Mutating a nanobody against an E. coli oxidoreductase

The target is an NAD(P)-dependent oxidoreductase from Escherichia coli, possibly a single domain of it: GYWGESHGCELQGKRIGLVGYGNIGKILAKRLSGFDVELLAFDKQPDYQVADKAGVQFVSIEDIFMQSHVIIVLLPFSSGLENFISHKYLSMMRNGALIINVARGKLLD

The starting nanobody, numbered sequentially along the chain, is: QVQLVESGGGLVQAGGSLRLSCAASGSIANVDAMGWYRQAPGKQRELVAAINSRGNILYADSVKGRFTLSRDNAKNTVYLQMNSLKPEDTAVYYCNVTNPRVYWGQGTQVTVSS

Predicted structure:
């Protein structure tokens, strides 16, 4: 059977935007850096030092929504996320872009 | 595969204008966002301007009011009209296309002398 390469190719060459660059975001960025992807992040308190090491570029939230193939939302649920990710930002998304909400979920390991 | 052909860079005096163009060819059926990033020596590459297939245009704050992005869908070409150029606009300007994958041009040098 055929294995591996076709699944990895779904991310290859893609731009991934992280909304939130806290502990979970940093872990995800490190793991994603093993793929051929471009990493963007938005955070209210950007950790430039860690981001530079991981190849993550801080950008505006508008840039993330306009430019990303995959948007991973890592903000806490109670931070008003529903208002933050509103009609404005959703209307900027490229067709076929994916939003993955991890903020309500478990830590990724 | 997508191929990007950039043109329009060069040397210009402060206050002057340049117009960059980037034509996309090849497997372009799913091209969505097109635009420009720039990278000055020792700095991260930064967004300058981009337009998506829905017509949304995003400009970096540092260029708003001076640069204008336009797109010719029939030619799959974007143009960046750069007016009131400043020495801090000096950088290599890269065309960027978002389609199933991200593609980058080879870059064109823009140098703004004082």
């Amino acid at each position: 059977g055929y294995w591996g390469e076709s699944h990895g190719c779904e991310l290859q060459g893609k731009r991934i935007g992280l909304v939130g660059y806290g502990n979970i975001g940093k872990i995800l960025a490190k793991r994603l850096s093993g793929f051929d992807v471009e990493l963007l992040a938005f955070d209210k308190q950007p950790d430039y030092q860690v981001a530079d090491k991981a190849g993550v570029q801080f950008v505006s939230i508008e840039d993330i929504f306009m430019q990303s193939h995959v948007i991973i939302v890592l903000l806490p649920f109670s931070s008003g996320l529903e208002n933050f990710i509103s009609h404005k930002y959703l209307s900027m998304m490229r067709n076929g872009a994916l939003i993955i909400n991890v903020a309500r979920g478990k830590l990724l390991d | 595969q997508v191929q990007l052909v950039e043109s329009g860079g060069g040397l210009v005096q402060a206050g002057g204008s340049l117009r960059l163009s980037c034509a996309a060819s090849g497997s372009i059926a799913n091209v969505d966002a097109m635009g420009w990033y720039r990278q000055a020596p020792g700095k991260q590459r930064e967004l300058v301007a981009a337009i998506n297939s829905r017509g949304n245009i995003l400009y970096a704050d540092s260029v708003k009011g001076r640069f204008t992005l336009s797109r010719d869908n029939a030619k799959n070409t974007v143009y960046l009209q750069m007016n009131s150029l400043k020495p801090e606009d000096t950088a290599v300007y890269y065309c960027n296309v978002t389609n199933p994958r991200v593609y980058w041009g080879q870059g064109t040098q823009v140098t703004v002398s004082s």

All structures and binding changes here are computed, not measured.

Binder Leu58, in CDR2, rests against target Glu62, Asp63 and Met66, while binder Arg101, in CDR3, touches Gly13. Do L58P and R101T together favour or disfavour binding?

Prediction: They disfavour it, and the starting design remains the baseline. The variant cannot be placed reliably on the target. Proline may distort the backbone at 58, though either mutation could be responsible.

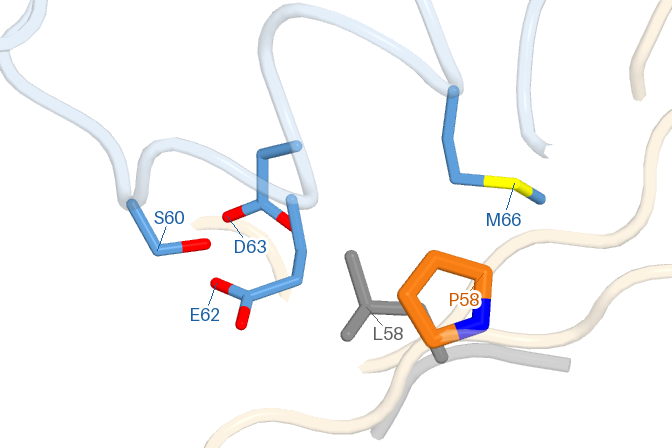
L58P beside target Ser60, Glu62, Asp63 and Met66, with the old side chain gray, the new one orange and target residues blue. Throughout, dashed lines are the polar contacts of just the one model drawn; some don't hold up in repeat predictions, and the text doesn't count them.

Binder Asp32, in CDR1, forms a salt bridge with target Arg94, and Ala50, in CDR2, grazes Met66 and Gln67. Are D32L and A50G expected to increase affinity?

Prediction: No, a decrease is expected. No trustworthy complex emerges. Leucine cannot pair with the arginine's charge, and glycine may make CDR2 floppier.

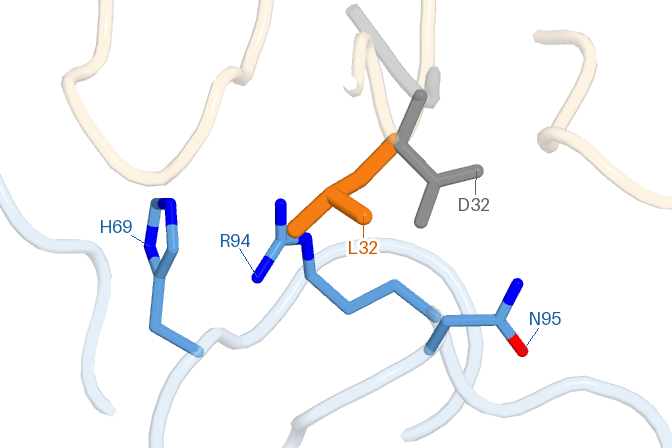
D32L near target His69, Arg94 and Asn95, with the variant overlaid on the earlier pose.

Binder Arg54, in CDR2, hydrogen-bonds to target Asn95 and the backbone of Ser91 and Met93. Binder Val102, in CDR3, contacts Arg15 and Glu38 and bonds backbone to backbone with Gly13. With R54W and V102Q, is binding tightened or loosened?

Prediction: Loosened, by the look of it. The pose is uncertain, but tryptophan probably cannot reproduce arginine's spread of hydrogen bonds.

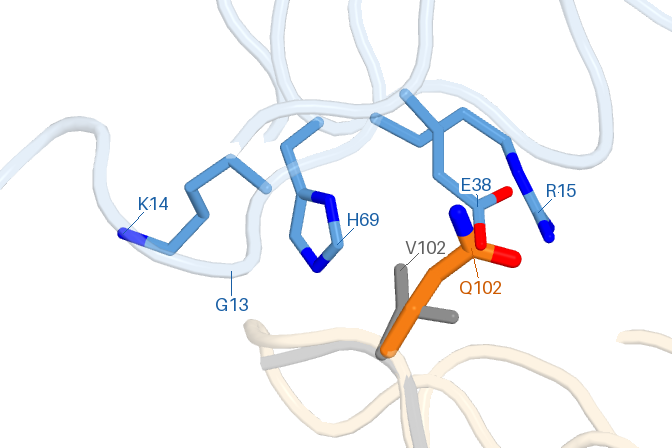
V102Q near target Gly13, Lys14, Arg15, Glu38 and His69, with the variant overlaid on the earlier pose.

Binder Ala33, in CDR1, brushes target Gln67. In CDR3, Thr98 lies against His69 and Arg94, and Pro100 skims those residues and Lys14. A variant with A33W, T98I and P100E binds about as well as the baseline: true or false?

Prediction: False. It binds far better and becomes the baseline. The pose shifts, letting Trp33 cover target Met66 and Met92 and hydrogen-bond to the Met92 backbone, while Ile98 meets Met66 and Gln67. Glu100 forms salt bridges with Lys14 and Arg94 and hydrogen bonds with His69 and the Arg15 main chain.

Binder Tyr37 gains a bond to target Asp63, and binder Asp32 one to the Asn95 backbone, while framework bonds to target Asp52 and Gln57 disappear. Burying the methionines and matching the positive charges plausibly both help, but the credit cannot be divided.

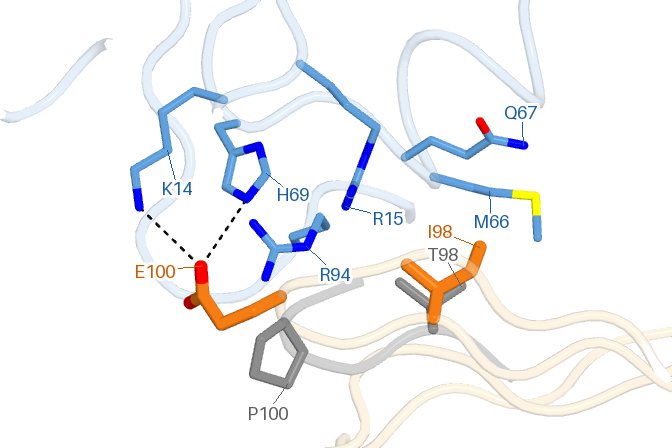
T98I and P100E among target Lys14, Arg15, Met66, Gln67, His69 and Arg94, with the old binder overlaid on the new pose.

Binder Arg54 still holds target Ser91, Met93 and Asn95, Ile98 sits against Met66 and Gln67, and Asn99 makes backbone bonds to Arg15 and Arg94. Do R54V, I98M and N99Q favour or disfavour binding?

Prediction: They strongly disfavour it. Met98 and Gln99 preserve the old contacts, but Val54 makes no lasting ones, and binder Asn52 and Asn56 let go of the target's Ser91 backbone. Losing the arginine is the likeliest cause.

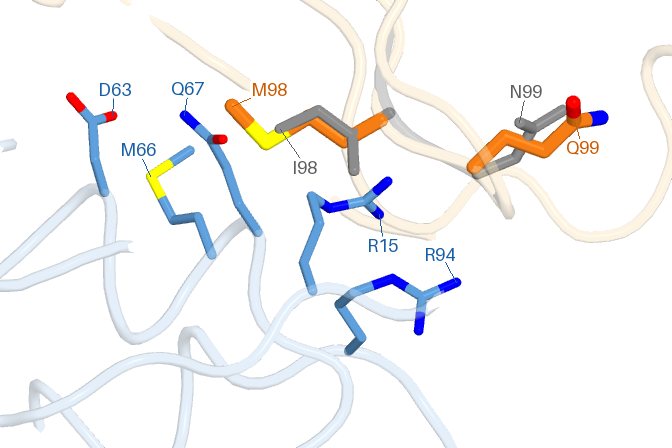
I98M and N99Q with target Arg15, Asp63, Met66, Gln67 and Arg94.

Binder Val102 now touches target Arg15 and Gln67, while Arg54 bonds to Ser91, Met93 and Asn95. Should R54W with V102Y raise affinity?

Prediction: No, a large drop is expected. Without a dependable pose the reason is conjecture: Arg54's bonds are forfeited again, and tyrosine may be too bulky at 102.

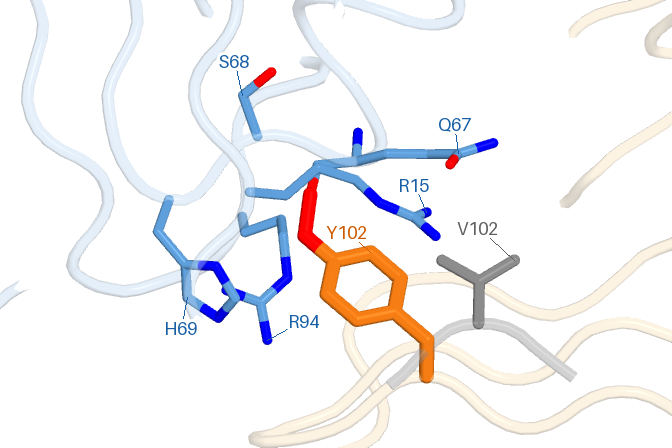
V102Y with target Arg15, Gln67, Ser68, His69 and Arg94.

Binder Asn56, in CDR2, hydrogen-bonds to the target's Ser91 backbone, and Asn99 holds Arg15 and Arg94 through backbone bonds. Do N56K and N99Q tighten or loosen binding?

Prediction: They appear to tighten it, and both join the baseline. Lys56 bonds to target Ser91 and also lies along it, while Gln99 keeps the backbone bonds and binder Val102 slips off Gln67. Lysine's longer reach may explain the gain, although it is not tested alone.

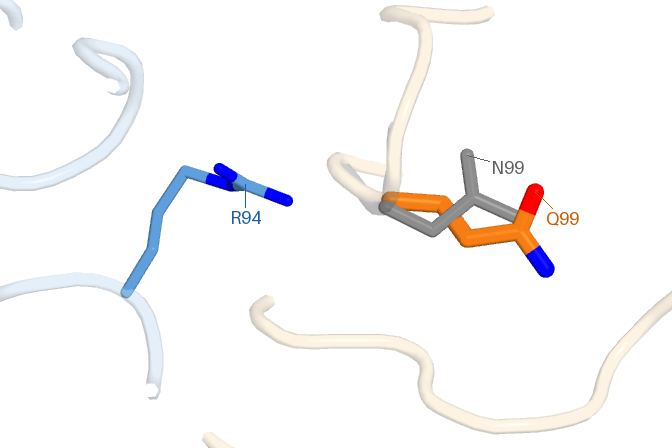
N99Q beside target Arg94.

Binder Leu58 now contacts target Met92, Arg101 only grazes Arg15, and Arg54 retains its bonds to Ser91, Met93 and Asn95. Is it true that R54L, L58V and R101Q leave binding about unchanged?

Prediction: No, the variant binds worse. Val58 still reaches target Met92 and Gln101 stays peripheral, but Leu54 finds no stable partner and binder Asn52 loses Ser91. A hydrocarbon side chain seems a poor match for the polar groups that Arg54 serves.

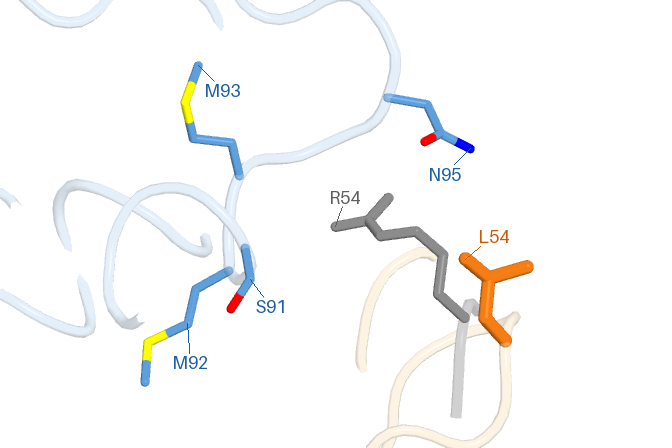
R54L near target Ser91, Met92, Met93 and Asn95.

Binder Gln99 makes backbone bonds to target Arg15 and Arg94. Glu100 pairs with Lys14 and Arg94 and hydrogen-bonds to Arg15 and His69. Do Q99T and E100W favour or disfavour binding?

Prediction: They do neither, so the baseline stands. Thr99 keeps only the bond to Arg94. Trp100 gives up the salt bridges but leans on Lys14 and His69 and retains backbone bonds to Arg15 and His69. Its broad ring may compensate for the missing charge.

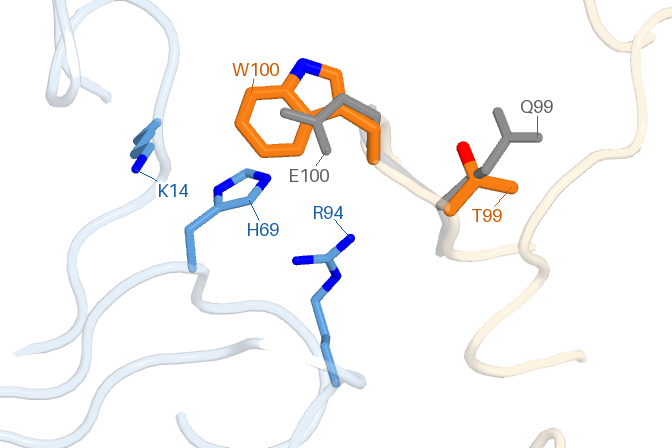
E100W and Q99T with target Lys14, His69 and Arg94.

Binder Arg101 brushes target Arg15, and Val102 rests against it. Are R101G and V102I expected to increase affinity?

Prediction: No change is expected, and neither is kept. Ile102 extends to target Gln67, while binder Glu100 loses its backbone bond to His69. Small effects may cancel, and the side chain at 101 seems to contribute little.

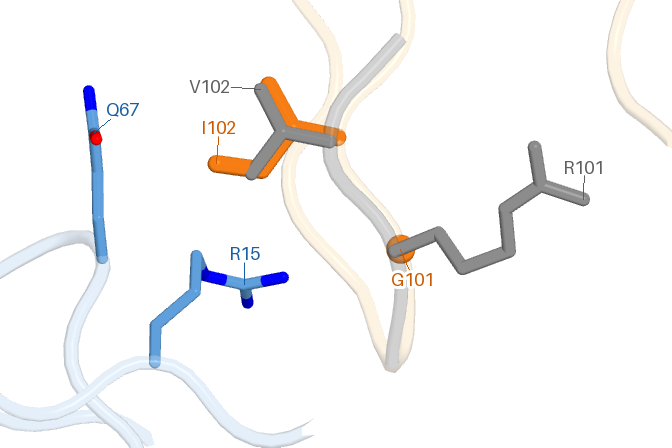
V102I and R101G with target Arg15 and Gln67.

Binder Asp32 pairs with target Arg94 and bonds to the Asn95 backbone, while Leu58 touches Met92. With D32A and L58Y, is binding tightened or loosened?

Prediction: Greatly loosened, it seems. The nanobody adopts a different pose in which neither new residue holds the target. Alanine removes a polar anchor, and tyrosine may not fit where leucine did.

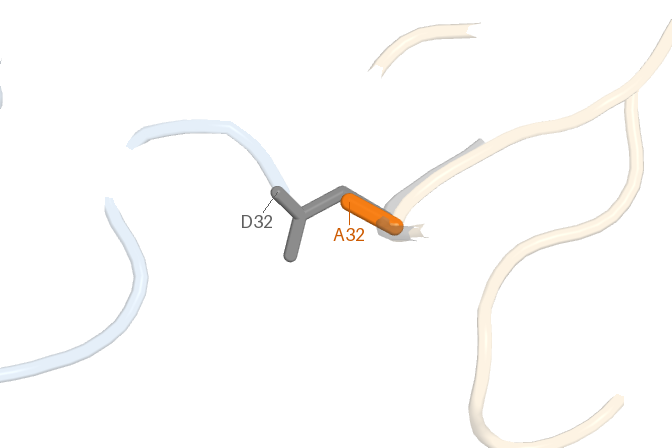
D32A, with the old binder overlaid on the new pose and no target residue close enough to draw.

Binder Asp32 holds target Arg94 and Asn95, Lys56 engages Ser91, and Ile98 contacts Met66 and Gln67. A variant with D32L, K56N and I98N matches the baseline: true or false?

Prediction: False. It binds far worse, with no credible docking. It probably gives up too much at once: the charge at 32, the reach at 56 and the hydrophobic contact at 98.

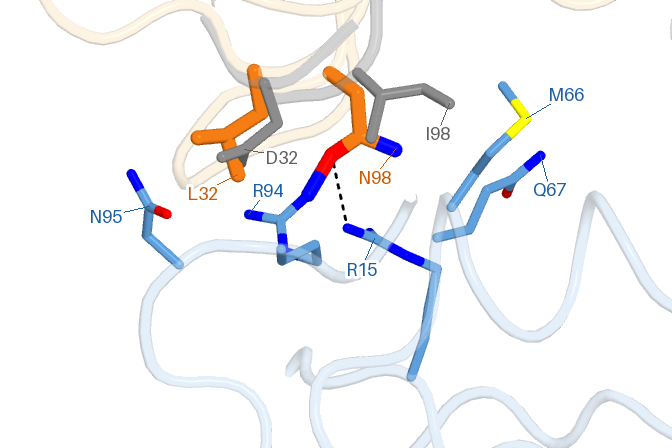
I98N and D32L with target Arg15, Met66, Gln67, Arg94 and Asn95.

Binder Leu58 sits against target Met92, and Val102 against Arg15. Do L58V and V102I favour or disfavour binding?

Prediction: They favour it, and the baseline takes both. Val58 keeps Met92, Ile102 adds Gln67, and binder Gln44, in the framework, gains a bond to the target's Phe58 backbone. The fit may simply be snugger. Both mutations appeared earlier in variants that did not improve, so their companions seem to matter.

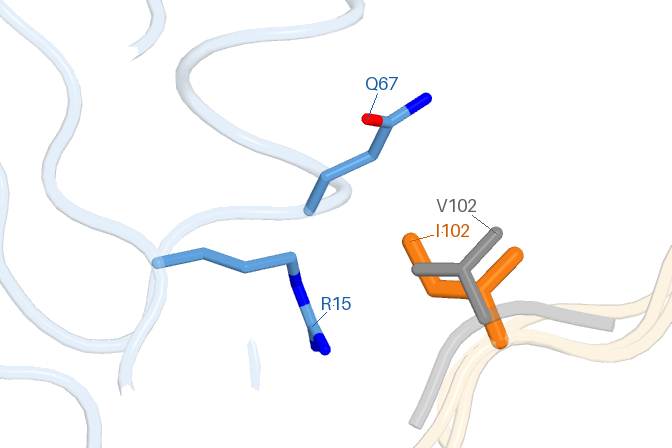
V102I with target Arg15 and Gln67.

Binder Asp32 still bridges to target Arg94 and bonds to Asn95, while Arg101 skims Arg15. Should D32E and R101K raise affinity?

Prediction: No, it should stay about level, and the baseline is unchanged. Glu32 loses the salt bridge but lies against Arg94 and Asn95 and keeps the bond to the Asn95 backbone. Lys101 remains marginal, and binder Gln44 releases target Phe58. Keeping an acid near Arg94 may be enough.

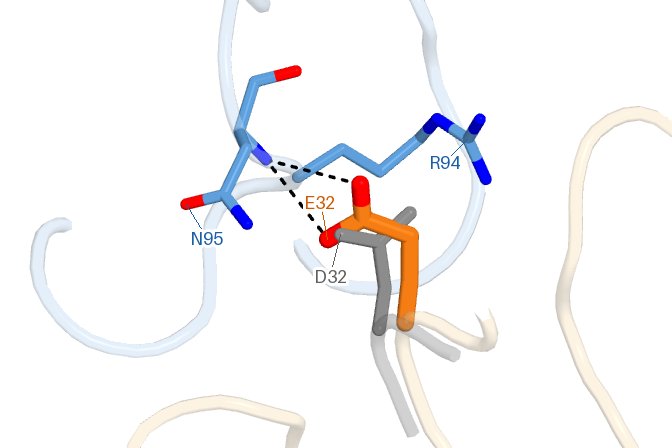
D32E with target Arg94 and Asn95.

Binder Ser53, in CDR2, lightly contacts target Asn95, Val58 touches Met92, and Glu100 engages Lys14, Arg15, His69 and Arg94. Do S53G, V58L and E100I tighten or loosen binding?

Prediction: They appear to loosen it. Gly53 drifts out of contact, Leu58 keeps Met92, and Ile100 manages only a backbone bond to His69. Binder Gln44, Asn52 and Arg54 lose bonds to target Phe58, Ser91 and Met93, respectively. Isoleucine may fail because it offers neither glutamate's charge nor tryptophan's surface, though the CDR2 mutations could also contribute.

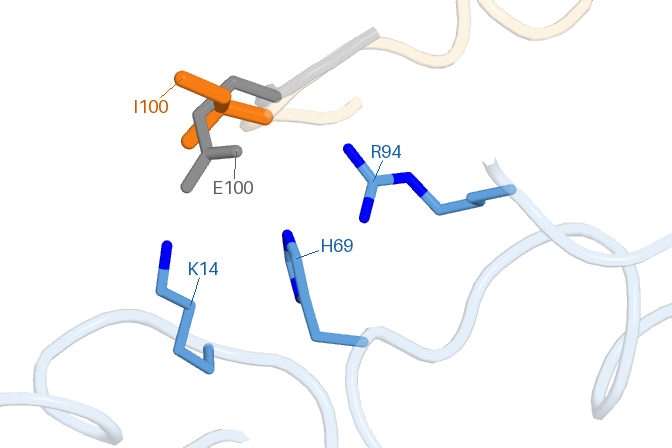
E100I with target Lys14, His69 and Arg94.

Binder Asp32 grips target Arg94 and Asn95, and Arg54 spans Ser91, Met93 and Asn95. Is it true that D32N and R54H leave binding about the same?

Prediction: No, the variant binds far worse. Asn32 hydrogen-bonds to target Arg94 but has no charge to pair with it, and His54 makes no persistent contact. Binder Gln44, Asn52 and Gln99 also lose bonds. Polarity alone apparently cannot replace charge and reach.

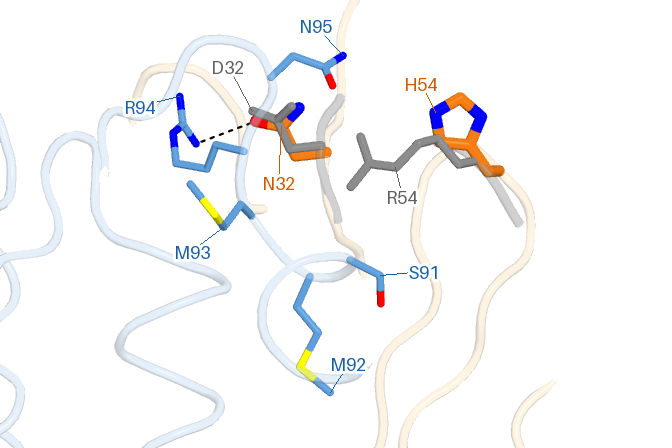
D32N and R54H with target Ser91, Met92, Met93, Arg94 and Asn95.

The best design carries A33W, N56K, L58V, T98I, N99Q, P100E and V102I. It is predicted to bind far better than the start, with moderate confidence in the modelled interface.

Its sequence is: QVQLVESGGGLVQAGGSLRLSCAASGSIANVDWMGWYRQAPGKQRELVAAINSRGKIVYADSVKGRFTLSRDNAKNTVYLQMNSLKPEDTAVYYCNVIQERIYWGQGTQVTVSS

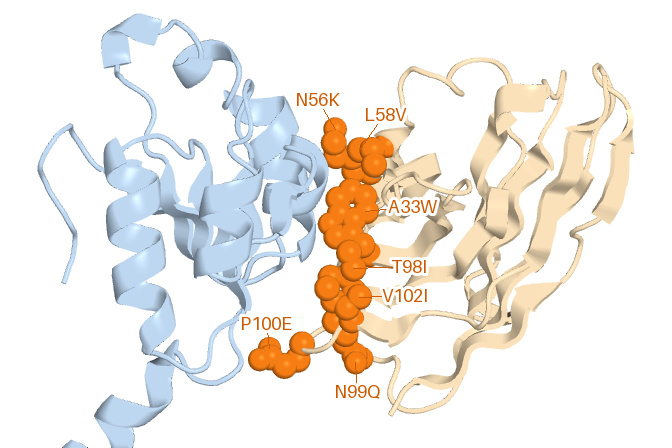
The final complex, with the target pale blue, the binder pale orange and side chains that differ from the start as orange spheres.

The predictions favour a binder with hydrophobic side chains over the target's methionines and polar anchors around them. Binder Trp33, Leu47, Val58 and Ile98 cover target Met66 and Met92, with Ile102 against Arg15 and Gln67. Binder position 32 prefers an acid facing target Arg94, and position 54 an arginine reaching Ser91, Met93 and Asn95, supported by Asn52 and Lys56 at Ser91. Glutamate at binder position 100 suits target Lys14 and Arg94, though tryptophan appears tolerable. Position 99 works mainly through backbone bonds, and 101 seems permissive.

The main things to avoid are replacing binder Arg54 and removing the charge at 32. Every such variant is predicted to bind worse, although each carries other mutations too. Proline or tyrosine at 58, asparagine at 98, isoleucine at 100, and glutamine or tyrosine at 102 are also suspect, on thinner evidence.